A phenylalanine set in a loop is the most distinctive residue of this site on a PAAR domain-containing protein. The binder is a nanobody (VHH), and each design makes one change to the parent, meaning the best design so far. Every gain, loss and tie described here, like every structure, is computed rather than measured.

Target sequence: MPAPIRLGDPTTGGGRVISARLGNFATIDGKPVVVRGDRANCQRHHGIFAFLEADDSSTFDDLGIVLQGHRLACGCHALSTLGASFDVTPTAPHAGGVAVAACGRPAV

Starting nanobody: QVQLVESGGGLVQPGRSLRLSCAASGYDDDFTQMAWYRQAPGKQRELVASILTSGSINYADSVKGRFTISRDNGKNTVYLQMNSLKPEDTAVYYCNVDAEGYWGQGTQVTVSS

Structure prediction before any mutation:
């Protein structure tokens, strides 16, 4: 499953994501998620380009969430900086505790 | 490029009010989020309030019930009405749009007896 892109994530074109239109209304680990129409700079293509693709099945305020592999207008894409998801081998739970991402599926 | 101009700061006594304004402009006239942040000396910049074009609003817990954010979408202008000011509200206040990395000069708010 492709990871969500967040503000500041690098791009394959040598730049980084520079906008997050939802700001602090939608975050993962304290960083804003990126939606269709958000922008990244691109060194390879010498400009600022919008994400044209997003996951329309995962929306906030009717804006699709950009996932890794979704394209900018210049053809590049961002690279997610999110760490390991639920795919890691579960650690046995403590009494009264739960291992982070123990079941191998990303949290929604 | 985005241009942000904050205004309305000043020196006031505790319990008084101020109203901040920020005019935003750029090649792209439609900002989805407008927000106010503040930074006190020696502290990290923190979110104070944010507002979407849809009307959704967030406030920091420390200002809920005292501050009110509003916007005029026709002018790309965001306001912060700050009531019942406390010395802890002393900071430089910055506006921001769409969480971009550009910041204006800010406007100083000082609350002191």
């Amino acid at each position: 499953m492709p990871a969500p892109i967040r503000l500041g994530d690098p791009t394959t074109g040598g730049g980084r994501v520079i906008s997050a239109r939802l700001g602090n209304f939608a975050t993962i680990d304290g960083k804003p998620v990126v939606v269709r129409g958000d922008r990244a700079n691109c060194q390879r293509h010498h400009g600022i380009f919008a994400f044209l693709e997003a996951d329309d099945s995962s929306t906030f305020d009717d804006l699709g969430i950009v996932l890794q592999g979704h394209r900018l207008a210049c053809g590049c894409h961002a690279l997610s900086t999110l760490g390991a998801s639920f795919d890691v081998t579960p650690t046995a739970p403590h009494a009264g505790g739960v291992a982070v991402a123990a079941c191998g599926r990303p949290a929604v | 490029q985005v241009q942000l101009v904050e205004s309305g700061g000043g020196l006031v006594q505790p319990g008084r009010s101020l109203r901040l304004s920020c005019a935003a402009s750029g090649y792209d006239d439609d900002f989805t989020q407008m927000a106010w942040y503040r930074q006190a000396p020696g502290k990290q910049r923190e979110l104070v309030a944010s507002i979407l074009t849809s009307g959704s609003i967030n406030y920091a817990d420390s200002v809920k019930g005292r501050f009110t954010i509003s916007r005029d979408n026709g002018k790309n202008t965001v306001y912060l009405q700050m009531n019942s000011l406390k010395p802890e509200d002393t900071a430089v206040y910055y506006c921001n749009v769409d969480a971009e990395g550009y910041w204006g000069q800010g406007t100083q708010v000082t609350v002191s007896s």

Residues are numbered sequentially along each chain, not by an antibody scheme.

The starting nanobody has no reliably modelled pose, so its CDR2 residue Asn58 has no defined partner. What does p.Asn58Lys do?

Result: The change is predicted to be beneficial and is carried forward. Lys58 hydrogen-bonds to the backbone of target Asn24 and lies against Phe25. Lysine probably suits this spot because it offers a hydrocarbon stem to the ring and a polar tip to the backbone.

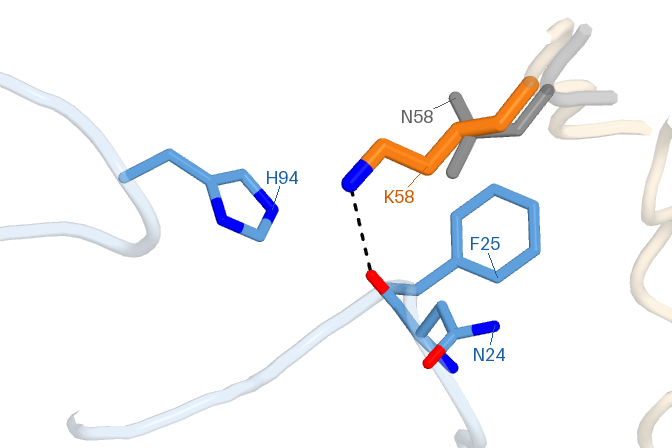
The change p.Asn58Lys, with the old side chain gray, the new one orange, and target Asn24, Phe25 and His94 blue. Only one of the repeated predictions is pictured each time, with dashes for its possible hydrogen bonds; some don't hold up in repeat predictions, and the text doesn't count them.

In CDR3, Ala99 rests on target Ala20. How does the branched side chain of p.Ala99Thr fare?

Result: It is predicted to be deleterious, and Ala99 stays. The nanobody can no longer be placed with confidence, perhaps because this contact leaves room for little more than a methyl group.

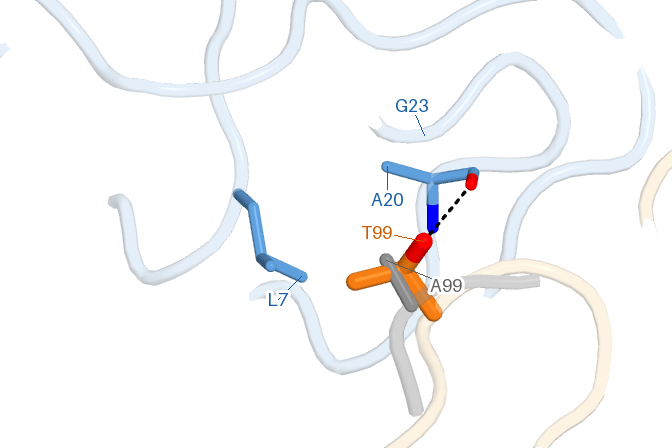
The change p.Ala99Thr beside target Leu7, Ala20 and Gly23.

Leu52 in CDR2 touches target Leu22 and Phe25. What happens when p.Leu52Ile moves its branch point?

Result: The predicted effect is deleterious, so leucine remains. No dependable pose emerges. Since the two isomers are similarly hydrophobic, shape is the likely issue.

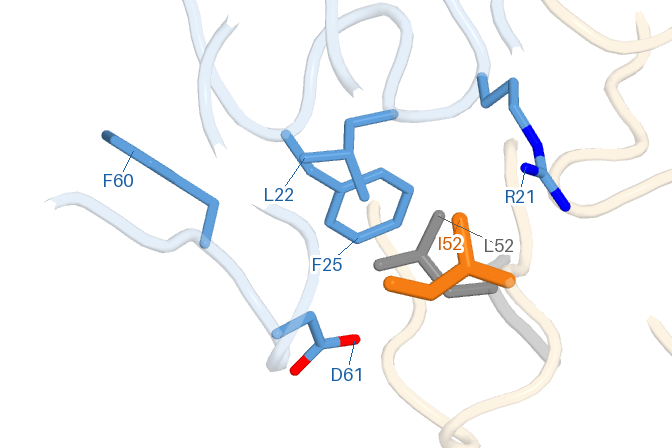
The change p.Leu52Ile near target Leu22, Phe25 and Phe60.

What about p.Leu52Phe, which offers a ring where leucine meets target Leu22 and Phe25?

Result: This design is predicted to be strongly deleterious and is dropped. Its pose is also uncertain. Together, the two changes suggest a space fitted to leucine, tolerating neither an earlier branch nor extra bulk.

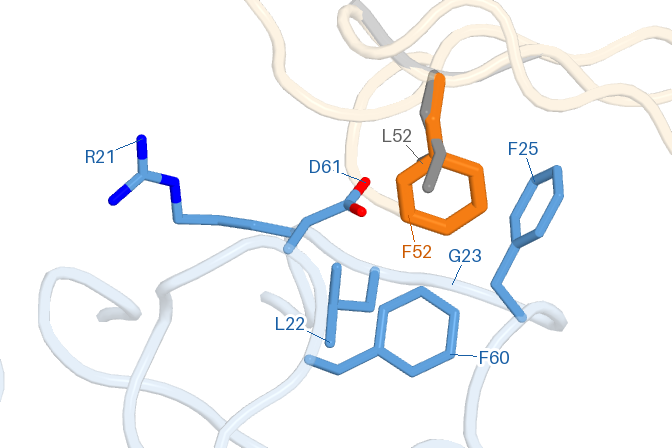
The change p.Leu52Phe laid onto the parent's pose, near target Leu22, Phe25 and Phe60.

Asp98 in CDR3 forms a main-chain hydrogen bond with target Ala20 and leans on Arg21. How does p.Asp98Tyr compare?

Result: Tyrosine is predicted to be deleterious, and the parent stands. It keeps the main-chain bond but trades Arg21 for target Leu7, Gly23 and Pro32. Binder Asp30 gains a salt bridge to target Arg21, and binder Gln33 gains packing. However, binder Ala99 leaves target Ala20, and binder Glu100 loses target Ser19 and its salt bridge to Arg39. The disturbance to CDR3 seems to outweigh the new contacts.

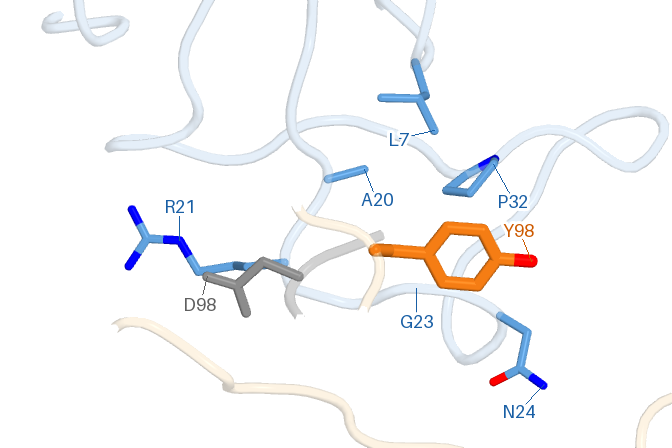
The change p.Asp98Tyr among target Leu7, Ala20, Arg21, Gly23 and Pro32.

With Asp98 still against target Ala20 and Arg21, what does p.Asp98Trp bring?

Result: The prediction is again deleterious, and aspartate is retained. There is no trustworthy pose to inspect, though the large indole may crowd CDR3.

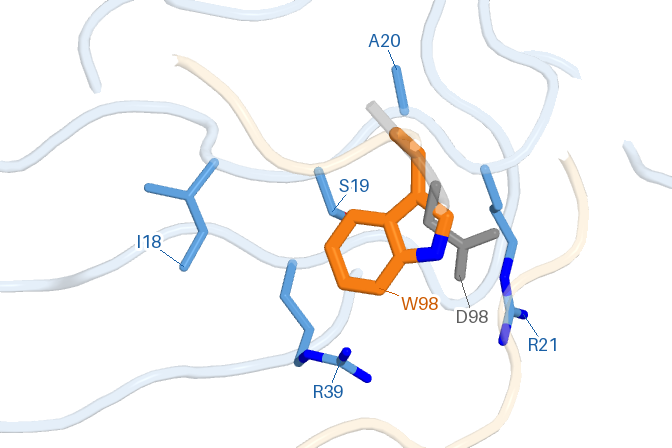
The change p.Asp98Trp near target Ser19, Ala20, Arg21 and Arg39.

Binder Lys58 bonds to the backbone of target Asn24 and touches Phe25. What follows from p.Lys58His?

Result: The change is predicted to be neutral, so lysine stays. His58 keeps the Phe25 contact without the hydrogen bond, suggesting that packing matters more here than the bond does.

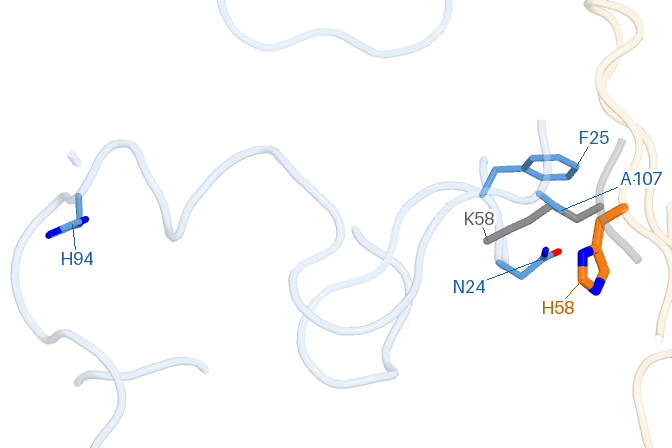
The change p.Lys58His with target Asn24, Phe25, His94 and Ala107.

Ser50 in CDR2 also touches target Phe25. How does a longer, hydrophobic side chain do in p.Ser50Met?

Result: Methionine is predicted to be strongly deleterious and is discarded. The modelled placement becomes unreliable. Although methionine often pairs well with aromatic rings, it probably lacks room here.

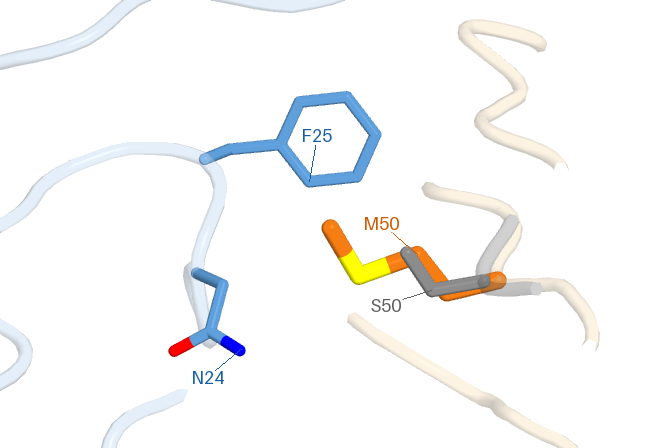
The change p.Ser50Met beside target Asn24 and Phe25.

Back where binder Ala99 meets target Ala20, what is the effect of p.Ala99Trp?

Result: The design is predicted to be deleterious, leaving the parent in place. As with threonine, no clear pose is found, which supports the idea that this position needs a small residue.

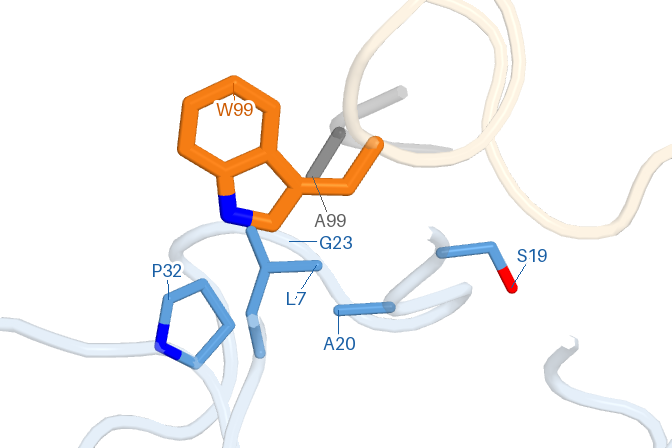
The change p.Ala99Trp near target Leu7, Ser19, Ala20 and Pro32.

Ser56 in CDR2 contacts only target Phe25. What does p.Ser56Arg do?

Result: Arginine is predicted to be beneficial and joins Lys58 in the parent. It keeps the Phe25 contact, extends to target Phe60 and Asp61, and forms a salt bridge with Asp61. Its reach and positive charge probably both help.

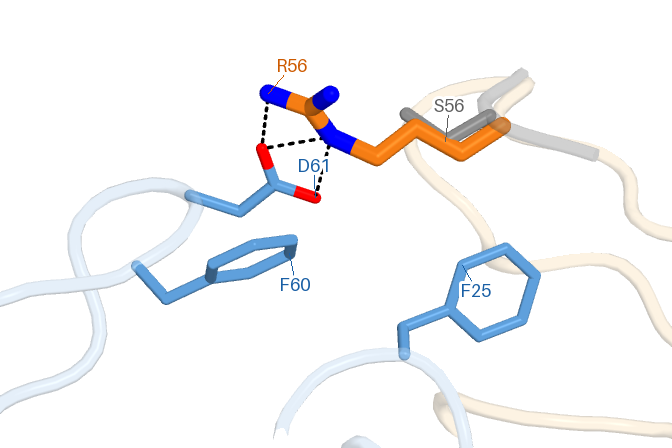
The change p.Ser56Arg with target Phe25, Phe60 and Asp61.

In this parent, Asp98 still bonds to target Ala20 and touches Arg21. How does p.Asp98Phe turn out?

Result: A strongly deleterious effect is predicted, and Asp98 stays. Phe98 touches Arg21 but loses the main-chain bond, while binder Glu100 comes away from target Ser19. Every aromatic tried here falls short, suggesting a preference for aspartate's small size, its charge, or both.

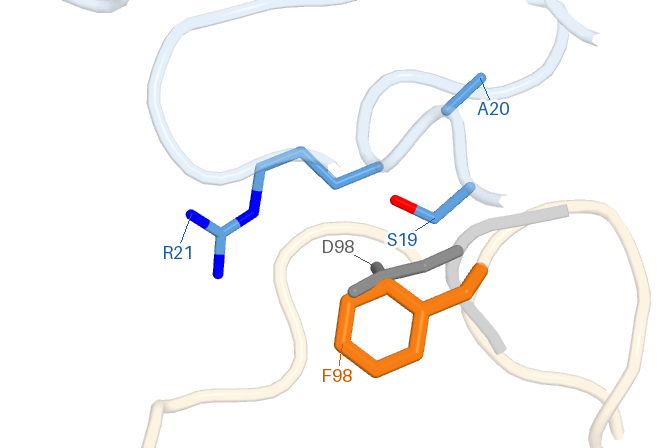
The change p.Asp98Phe beside target Ser19, Ala20 and Arg21.

Binder Lys58 continues to meet target Asn24 and Phe25. Does p.Lys58Arg make a difference?

Result: The swap is predicted to be neutral and is not adopted. Arg58 reproduces lysine's contacts, though binder Ser50 loses a hydrogen bond to target Asn24. Lysine, histidine and arginine all reach Phe25, which may be why they fare alike.

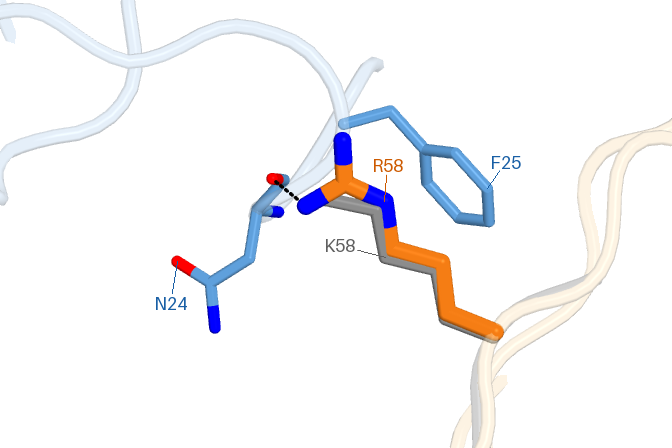
The change p.Lys58Arg beside target Asn24 and Phe25.

Ile51 in CDR2 only grazes target Phe25. What comes of p.Ile51Arg?

Result: This change is predicted to be deleterious, so isoleucine is kept. Arg51 likewise just brushes Phe25, and binder Gln33 loses its hydrogen bond to the backbone of target Asn24. This isoleucine usually faces a nanobody's core, so a charge here may unsettle the neighbouring structure.

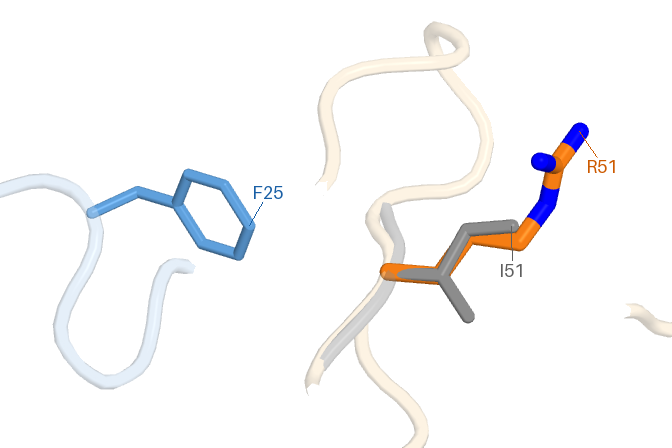
The change p.Ile51Arg with target Phe25.

Gln33 in CDR1 shares a main-chain hydrogen bond with target Arg21 and also bonds to the backbone of Asn24. How does p.Gln33Tyr fare?

Result: Tyrosine is predicted to be beneficial, and this design becomes the parent. In place of the old bonds, Tyr33 lies along target Leu22, Gly23, Asn24 and Phe25 and hydrogen-bonds to Asn24. Its broad ring probably covers this loop better while still offering a polar group.

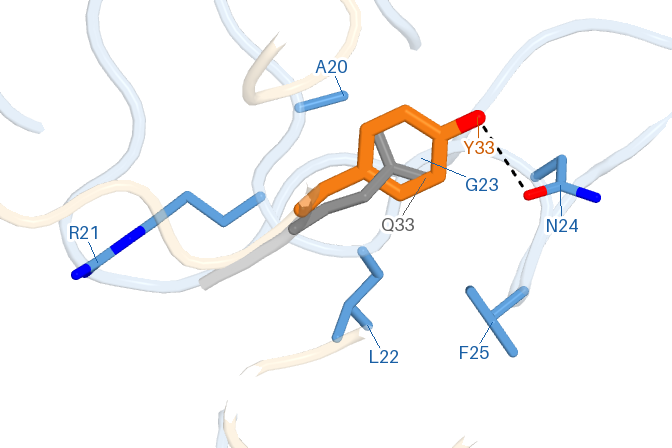
The change p.Gln33Tyr along target Ala20 through Phe25.

Gly101 in CDR3 makes no lasting contact with the target. What happens with p.Gly101Pro?

Result: The predicted effect is beneficial, and proline is carried forward. Pro101 rests on target Ile18. Target Arg21 gains a contact with binder Tyr33 and a salt bridge with binder Asp98, while losing a hydrogen bond to binder Thr32. Proline may help both by adding hydrophobic contact and by stiffening CDR3.

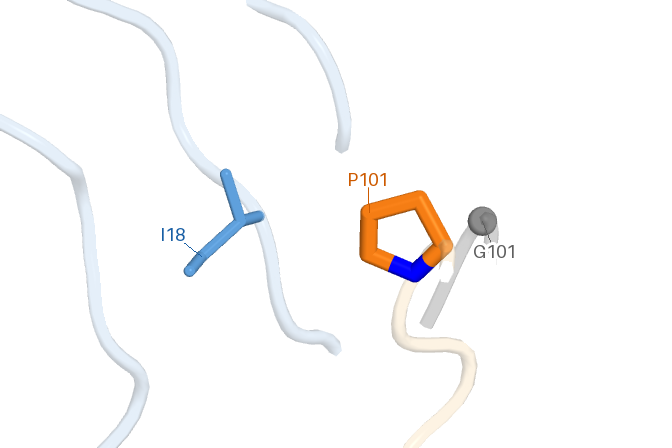
The change p.Gly101Pro beside target Ile18.

Binder Tyr33 now covers target Arg21, Leu22, Gly23 and Phe25 and bonds to Asn24. What does p.Tyr33Lys do?

Result: Lysine is predicted to be strongly deleterious, and Tyr33 stays. Lys33 touches only Gly23 and Phe25. Binder Leu47 and Ser50 lose their contacts with target Asn24, and binder Asp98 loses its main-chain bond to target Ala20. A slender chain probably cannot replace the ring, and its charge may be unwelcome near target Arg21.

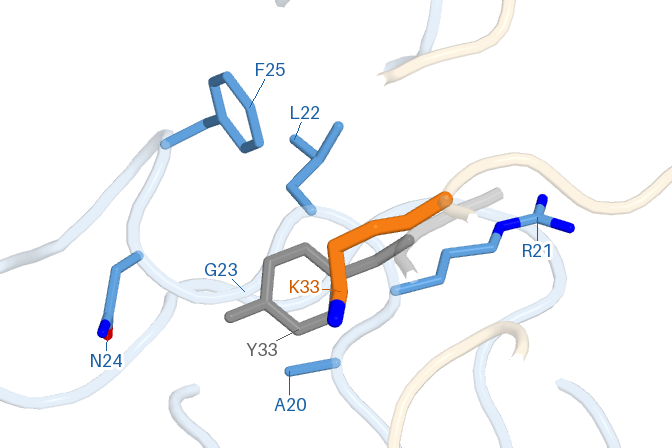
The change p.Tyr33Lys along target Ala20 through Phe25.

The best design overall is p.Gln33Tyr + p.Ser56Arg + p.Asn58Lys + p.Gly101Pro. The combination is predicted to be strongly beneficial relative to the start, and its interface is modelled with confidence.

Final nanobody: QVQLVESGGGLVQPGRSLRLSCAASGYDDDFTYMAWYRQAPGKQRELVASILTSGRIKYADSVKGRFTISRDNGKNTVYLQMNSLKPEDTAVYYCNVDAEPYWGQGTQVTVSS

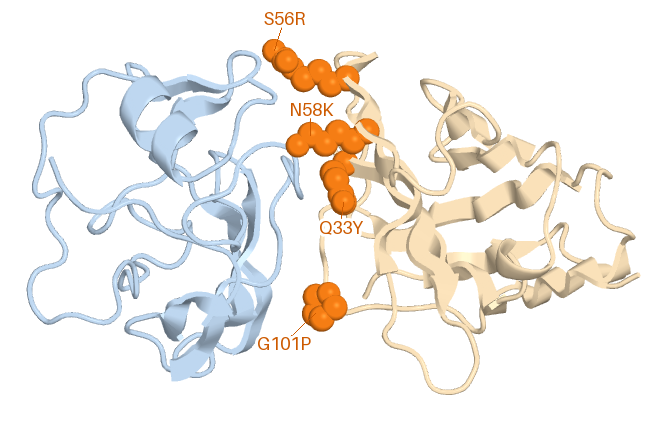
The whole final complex, with the target pale blue, the binder pale orange, and side chains that differ from the start as orange spheres.

The predictions favor a binder that surrounds target Phe25 and follows the loop leading to it. On the binder, that means tyrosine at 33, a small residue such as serine at 50, leucine at 52, and a side chain at 58 that reaches the ring, whether lysine, arginine or histidine. Arginine at 56 extends this patch to target Asp61, which also hydrogen-bonds to binder Ser54.

Along target Ile18 to Arg21, the predictions favor a CDR3 with aspartate at 98, alanine at 99 and proline at 101. Acidic residues meet the target's arginines in the model: binder Asp29 and Asp98 pair with Arg21, and binder Glu100 with Arg39, although positions 29 and 100 are untested. The changes to avoid are aromatics at 98, larger residues at 50 or 99, isoleucine or phenylalanine at 52, arginine at 51 and lysine at 33.